Researcher: The target is an acetyltransferase, and the site mixes acidic side chains with exposed nonpolar groups and backbone. How does a binder cover the greasy parts while satisfying the polar ones?

The target sequence, possibly a single domain: MKAHTLSDKEKAEMGQLYNSDKDKELIDQRLVARNRCFQYNQLLPVQVDAQQTLLADFFGETGDDLTIMAPFHCDYGENIYIGQNFYAQYNLVILDAAVVTIGDNVVVGPNCTFTTSGYPLDVEQRESGLEYAYPITIGDDVWIGANVVINPGVTIGAGAVIGAGAVVTRDIPEHVVAAGNPAEVMRELRYEDKLKYQ

The starting 90-residue minibinder: SEKEAKKVFRELIVEFDSAFRYFVKEEDDEDILIELLKIYREFISLLDNYRKELKNEPLNEEEEEKILEDIREKFEEAMEKLKELFKKRR

Modeller: It presents its first two helices to that surface. All structures here are computed, and every statement about binding is a prediction from a modelled interface rather than a measurement. Each variant is compared with the reference, the best design so far.

Researcher: What does K6F do in the binder's first helix?

Modeller: Predicted binding is stronger, and this becomes the reference. The lysine lay against target E61 and hydrogen-bonded to the backbone of target T62. Phenylalanine keeps the E61 contact, while binder K55 takes over the hydrogen bond. The ring may cover the glutamate's aliphatic stem better.

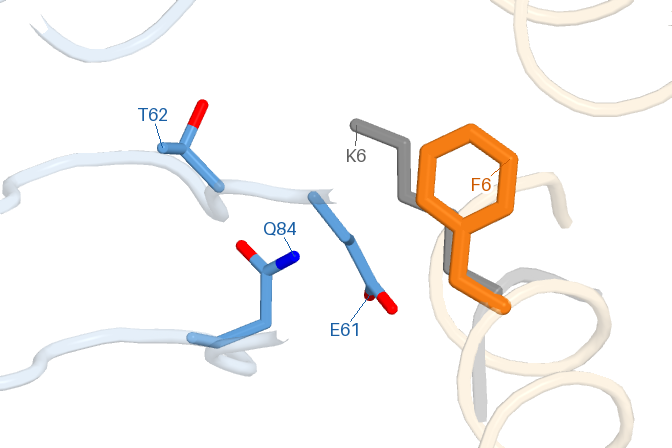
K6F near target E61, T62 and Q84, with the old side chain gray, the new one orange and target residues blue. Here and below, any dashes link polar atoms that lie close in one sampled model; the discussion ignores those that don't recur across predictions.

Researcher: And D17S, further along that helix?

Modeller: It is predicted to be neutral and is not kept. Aspartate only grazed target V99 and P135, and serine makes no lasting contact. Binder R21 gains a hydrogen bond to the backbone of target A12, without evident benefit.

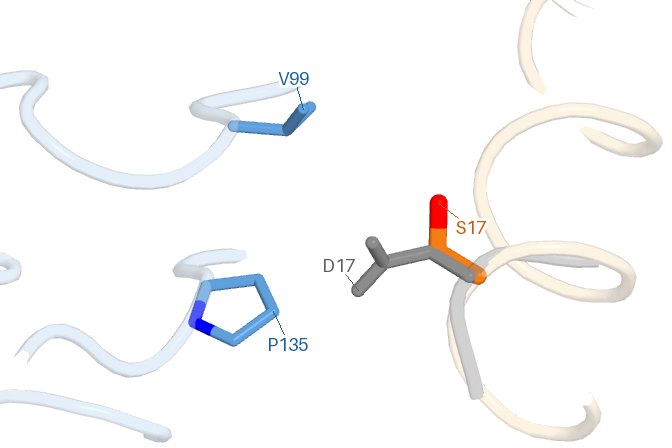
D17S beside target V99 and P135.

Researcher: What about I34K in the second helix?

Modeller: The modelled interaction gets stronger, so K34 joins the reference. Isoleucine rested on target L6. Lysine preserves that contact and adds a hydrogen bond to the backbone of target T5 and a salt bridge with target E10. A long stem with a charged tip seems suited to this mixed patch.

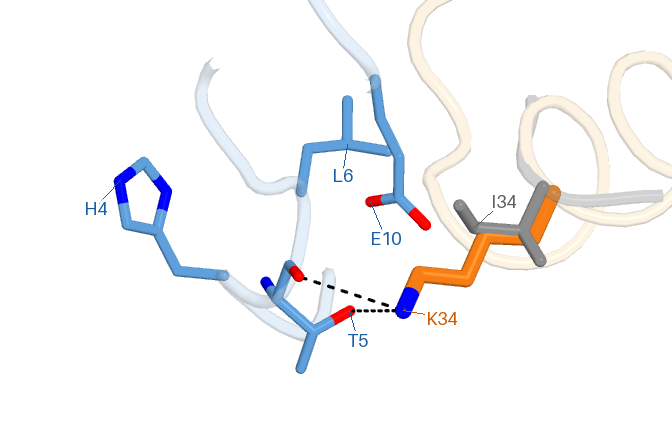
I34K with target H4, T5, L6 and E10.

Researcher: F23Y, in the first helix?

Modeller: Predicted binding is essentially unchanged, and F23 stays. Neither ring engages the target steadily, so the added hydroxyl has no apparent partner there.

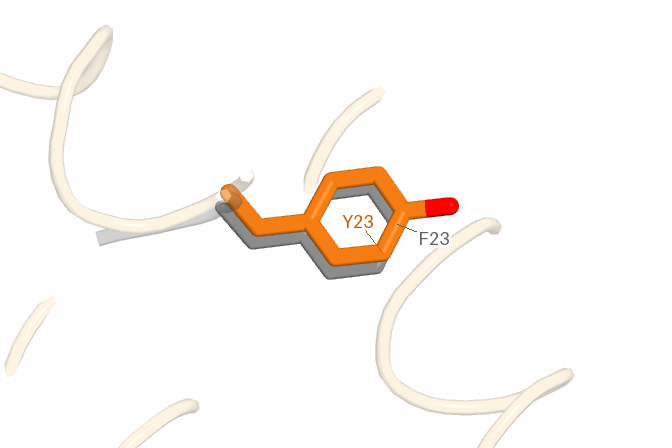
F23Y, with no target residue near enough to draw.

Researcher: How do F20L, D29N and R41Q fare together?

Modeller: Predicted binding is much weaker, and they are discarded. Binder F20 lay on target M14, D29 in the loop brushed target K2, and R41 paired with target E13. The variant has no reliable placement. Losing an aromatic contact or a charge pair could matter, but the effects cannot be separated.

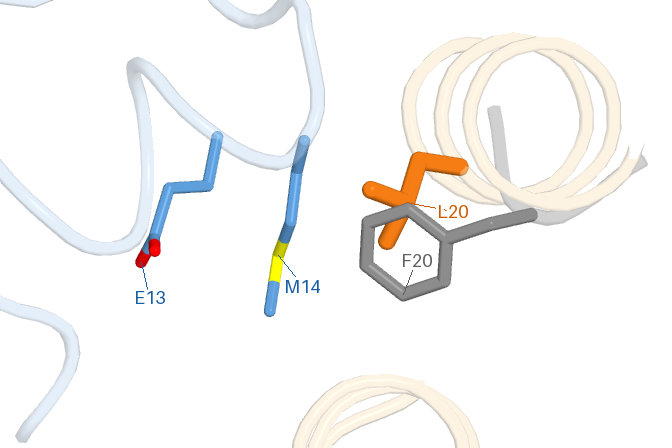
F20L, overlaid on the earlier design's pose, near target E13 and M14.

Researcher: R10P, in the first helix?

Modeller: This is predicted to be strongly deleterious and is dropped. Arginine lay against target Y81 and formed salt bridges with target E61 and D104. With proline, the model cannot dock the binder confidently. Proline removes both reach and charge, and may also distort the helix.

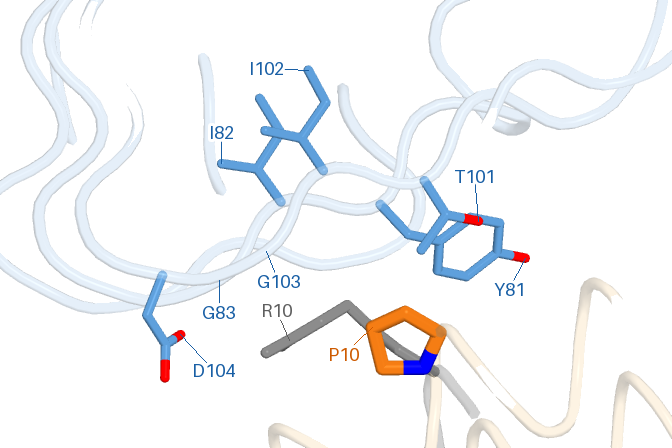
R10P facing target Y81, T101, D104 and their neighbours.

Researcher: What happens with F6L, R10A and V14I?

Modeller: The variant scores far below the reference and is set aside. Binder F6 contacted target E61, V14 contacted target T101, and R10 supplied those salt bridges. No dependable pose remains. Alanine suits helices, so the result is consistent with a need for the arginine side chain itself, though the other substitutions may contribute.

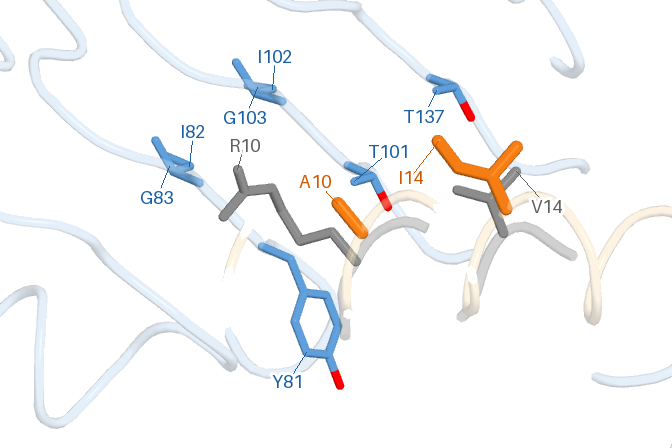
R10A and V14I near target Y81, T101 and T137.

Researcher: And I13Q, D17L and K55R?

Modeller: This variant is more likely to bind, by the model, and all three enter the reference. Binder Q13 keeps the isoleucine's contact with target Y81 but gives up V99. Binder L17 settles against target V99 and P135, where aspartate had only skimmed P135. Position 55 stays marginal, shifting from target T62 to A56.

Elsewhere, binder R10 reaches target T101, R21 gains hydrogen bonds to the backbone of target A12 and E13, and K34 loses its salt bridge. Leucine covering a nonpolar patch is a plausible explanation, but no substitution is isolated.

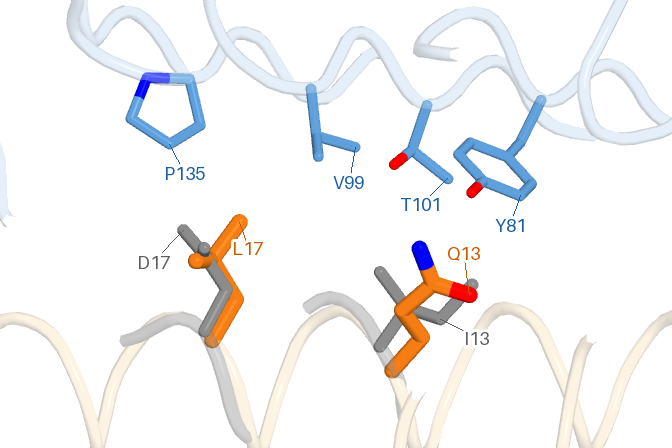
I13Q and D17L with target Y81, V99, T101 and P135.

Researcher: What of F20L, R41F and R51Y?

Modeller: The modelled interaction gets much weaker, so the reference stands. Binder F20 covered target M14, while R41 and R51 paired with target E13 and E61. The new pose is uncertain. Aromatic rings cannot balance those negative charges, which may be part of the cause.

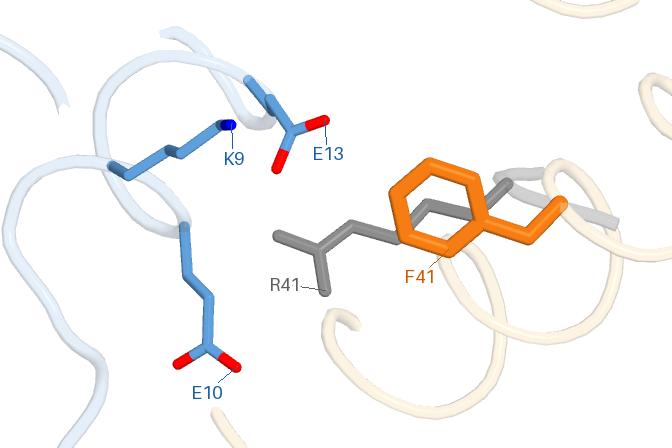
R41F, superposed on the earlier design's pose, beside target K9, E10 and E13.

Researcher: I32T, in the second helix?

Modeller: It scores about level with the reference and is not adopted. Neither side chain makes sustained contact with the target.

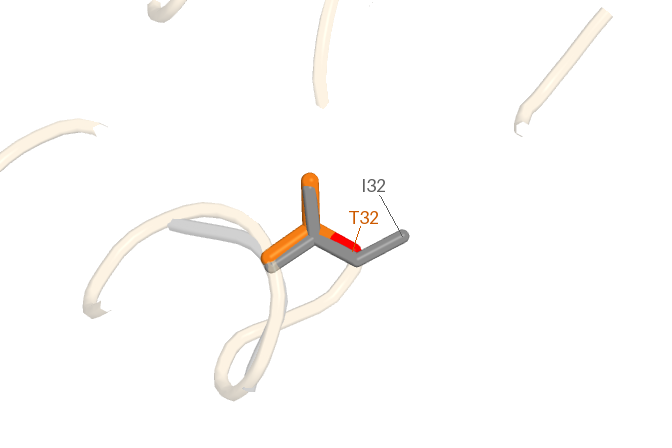
I32T, with no target residue within drawing range.

Researcher: L37F, on the same helix?

Modeller: Predicted binding is far weaker, and leucine stays. Both residues contact target E10, E13 and M14. With phenylalanine, however, binder R10 loses target Y81, and R21 loses target G15 and its hydrogen bond to A12. The larger ring may push the first helix out of position.

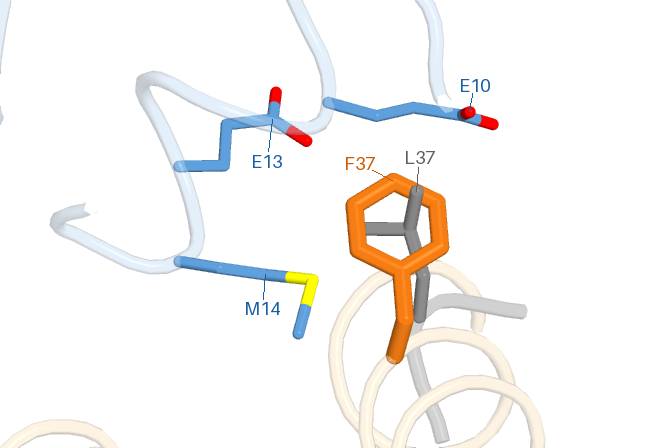
L37F against target E10, E13 and M14.

Researcher: K3A, near the binder's amino terminus?

Modeller: The substitution is predicted to be neutral, and lysine remains. Alanine still touches target Q84 but gives up a salt bridge with target D64, suggesting that this pair contributes little.

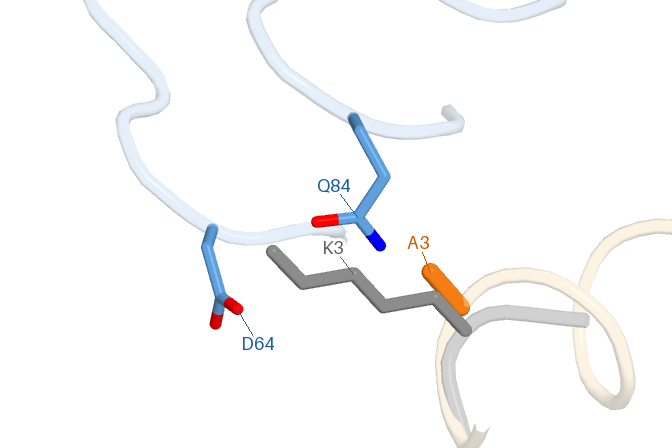
K3A next to target D64 and Q84.

Researcher: How about E30Q, L33Y and R51M?

Modeller: Together they are much less likely to bind, by the model, and none is retained. Binder E30 touched target H4 and hydrogen-bonded to the T5 backbone, L33 met target M14, and R51 lay on target Y81 while pairing with E61. The variant cannot be placed with confidence. Crowding by tyrosine and loss of charge are both possible causes.

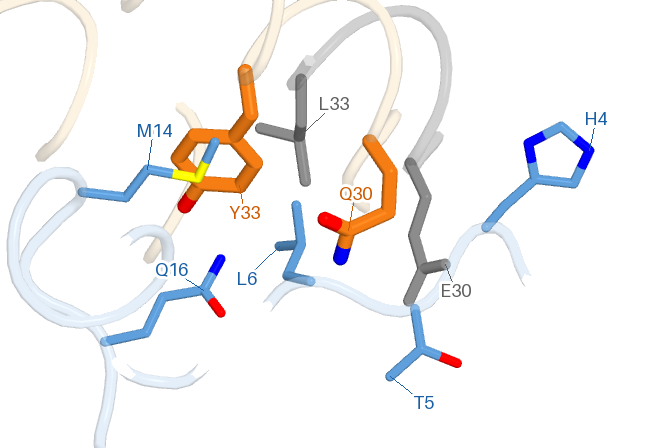
E30Q and L33Y, laid over the earlier design's pose, near target H4, T5, L6, M14 and Q16.

Researcher: K3E, F20M and R41L?

Modeller: They score well below the reference, a large loss, and are left out. Binder K3 and R41 paired with target D64 and E13, and F20 covered target M14. No convincing pose emerges. Since K3A is tolerated, losing the lysine alone seems insufficient, although glutamate could repel D64, and the other changes remain suspects.

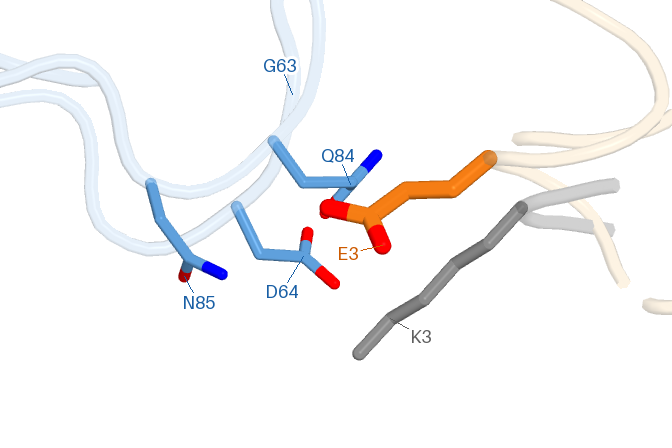
K3E, mapped onto the earlier design's pose, with target G63, D64, Q84 and N85.

Researcher: And F20E, L33T and R41F?

Modeller: The set is predicted to be highly deleterious and is not carried forward. Binder F20 and L33 both lay against target M14, and R41 paired with target E13. The model finds no trustworthy arrangement. Polar side chains probably make poor partners for methionine, but the arginine is lost too.

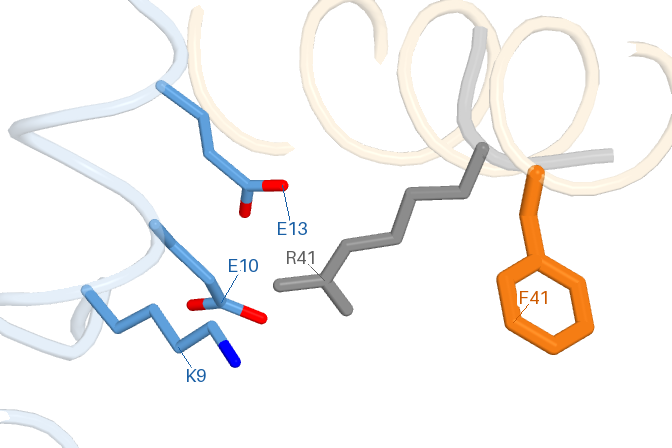
R41F, placed on the earlier design's pose, facing target K9, E10 and E13.

Researcher: R21N, in the first helix?

Modeller: Predicted binding is sharply weaker, so arginine stays. It hydrogen-bonded to the backbone of target A12, E13 and A133 and lay along M14, G15 and P135. Asparagine merely grazes E13 and P135, and is presumably too short to span the site. Binder L17 also loses target P135, and R51 no longer packs against target E61. New contacts from binder Y40 to target E13, and from R41 to target E10, do not compensate.

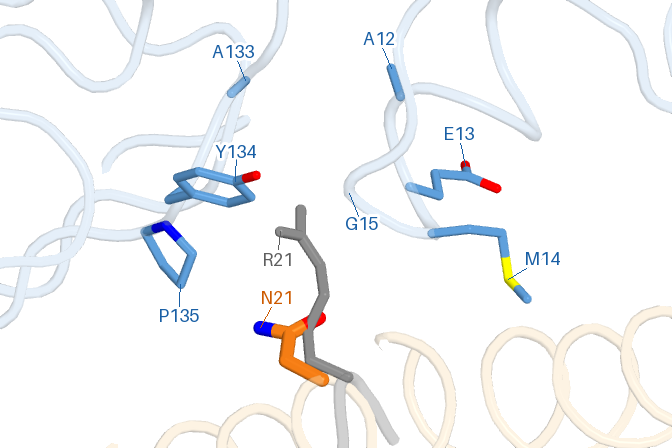
R21N among target A12, E13, M14, G15, A133, Y134 and P135.

Researcher: What does Q13E do on that helix?

Modeller: The modelled interaction gets weaker, and glutamine is kept. Both side chains lie against target Y81. Glutamate adds a hydrogen bond to it, and binder E30 gains one to target T5, so the contacts do not explain the decline. Negative charge may be unwelcome on this acidic surface.

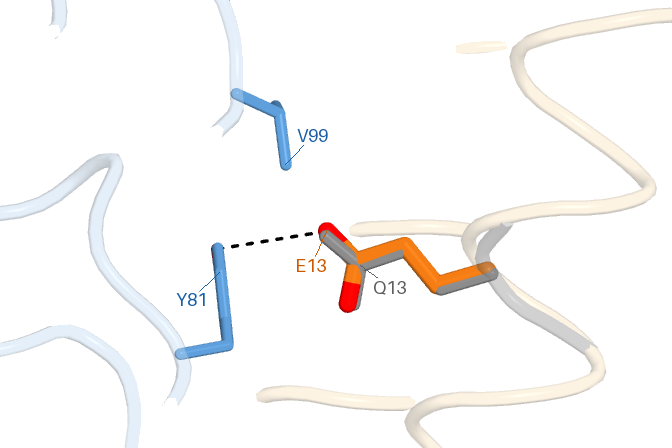
Q13E beside target Y81 and V99.

Researcher: Which design comes out best overall?

Modeller: The one carrying K6F, I13Q, D17L, I34K and K55R. Its predicted binding is far stronger than the start's, and its modelled interface is confident.

Its sequence: SEKEAFKVFRELQVEFLSAFRYFVKEEDDEDILKELLKIYREFISLLDNYRKELRNEPLNEEEEEKILEDIREKFEEAMEKLKELFKKRR

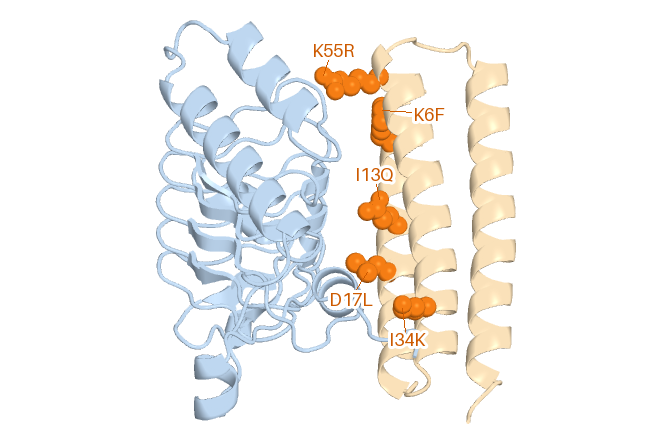
The final complex, with the target pale blue, the binder pale orange and side chains changed from the start as orange spheres.

Researcher: What does this target want from a binder?

Modeller: The predictions favor arginine at binder position 10, reaching target E61 and D104, and at 21, reaching the backbone of target A12, E13 and A133. They favor phenylalanine at 6 against target E61, lysine at 34 beside target L6, and leucine at 37 against target M14.

Less certain, because they change only in groups, are nonpolar binder residues at 14 by target T101, at 17 over V99 and P135, and at 20 and 33 around M14. The same caution applies to binder arginines 41 and 51, which face target glutamates.

Binder positions 3, 23 and 32 tolerate the single substitutions tried. The predictions argue against proline at 10, a short side chain at 21, a bulky ring at 37 and negative charge at 13.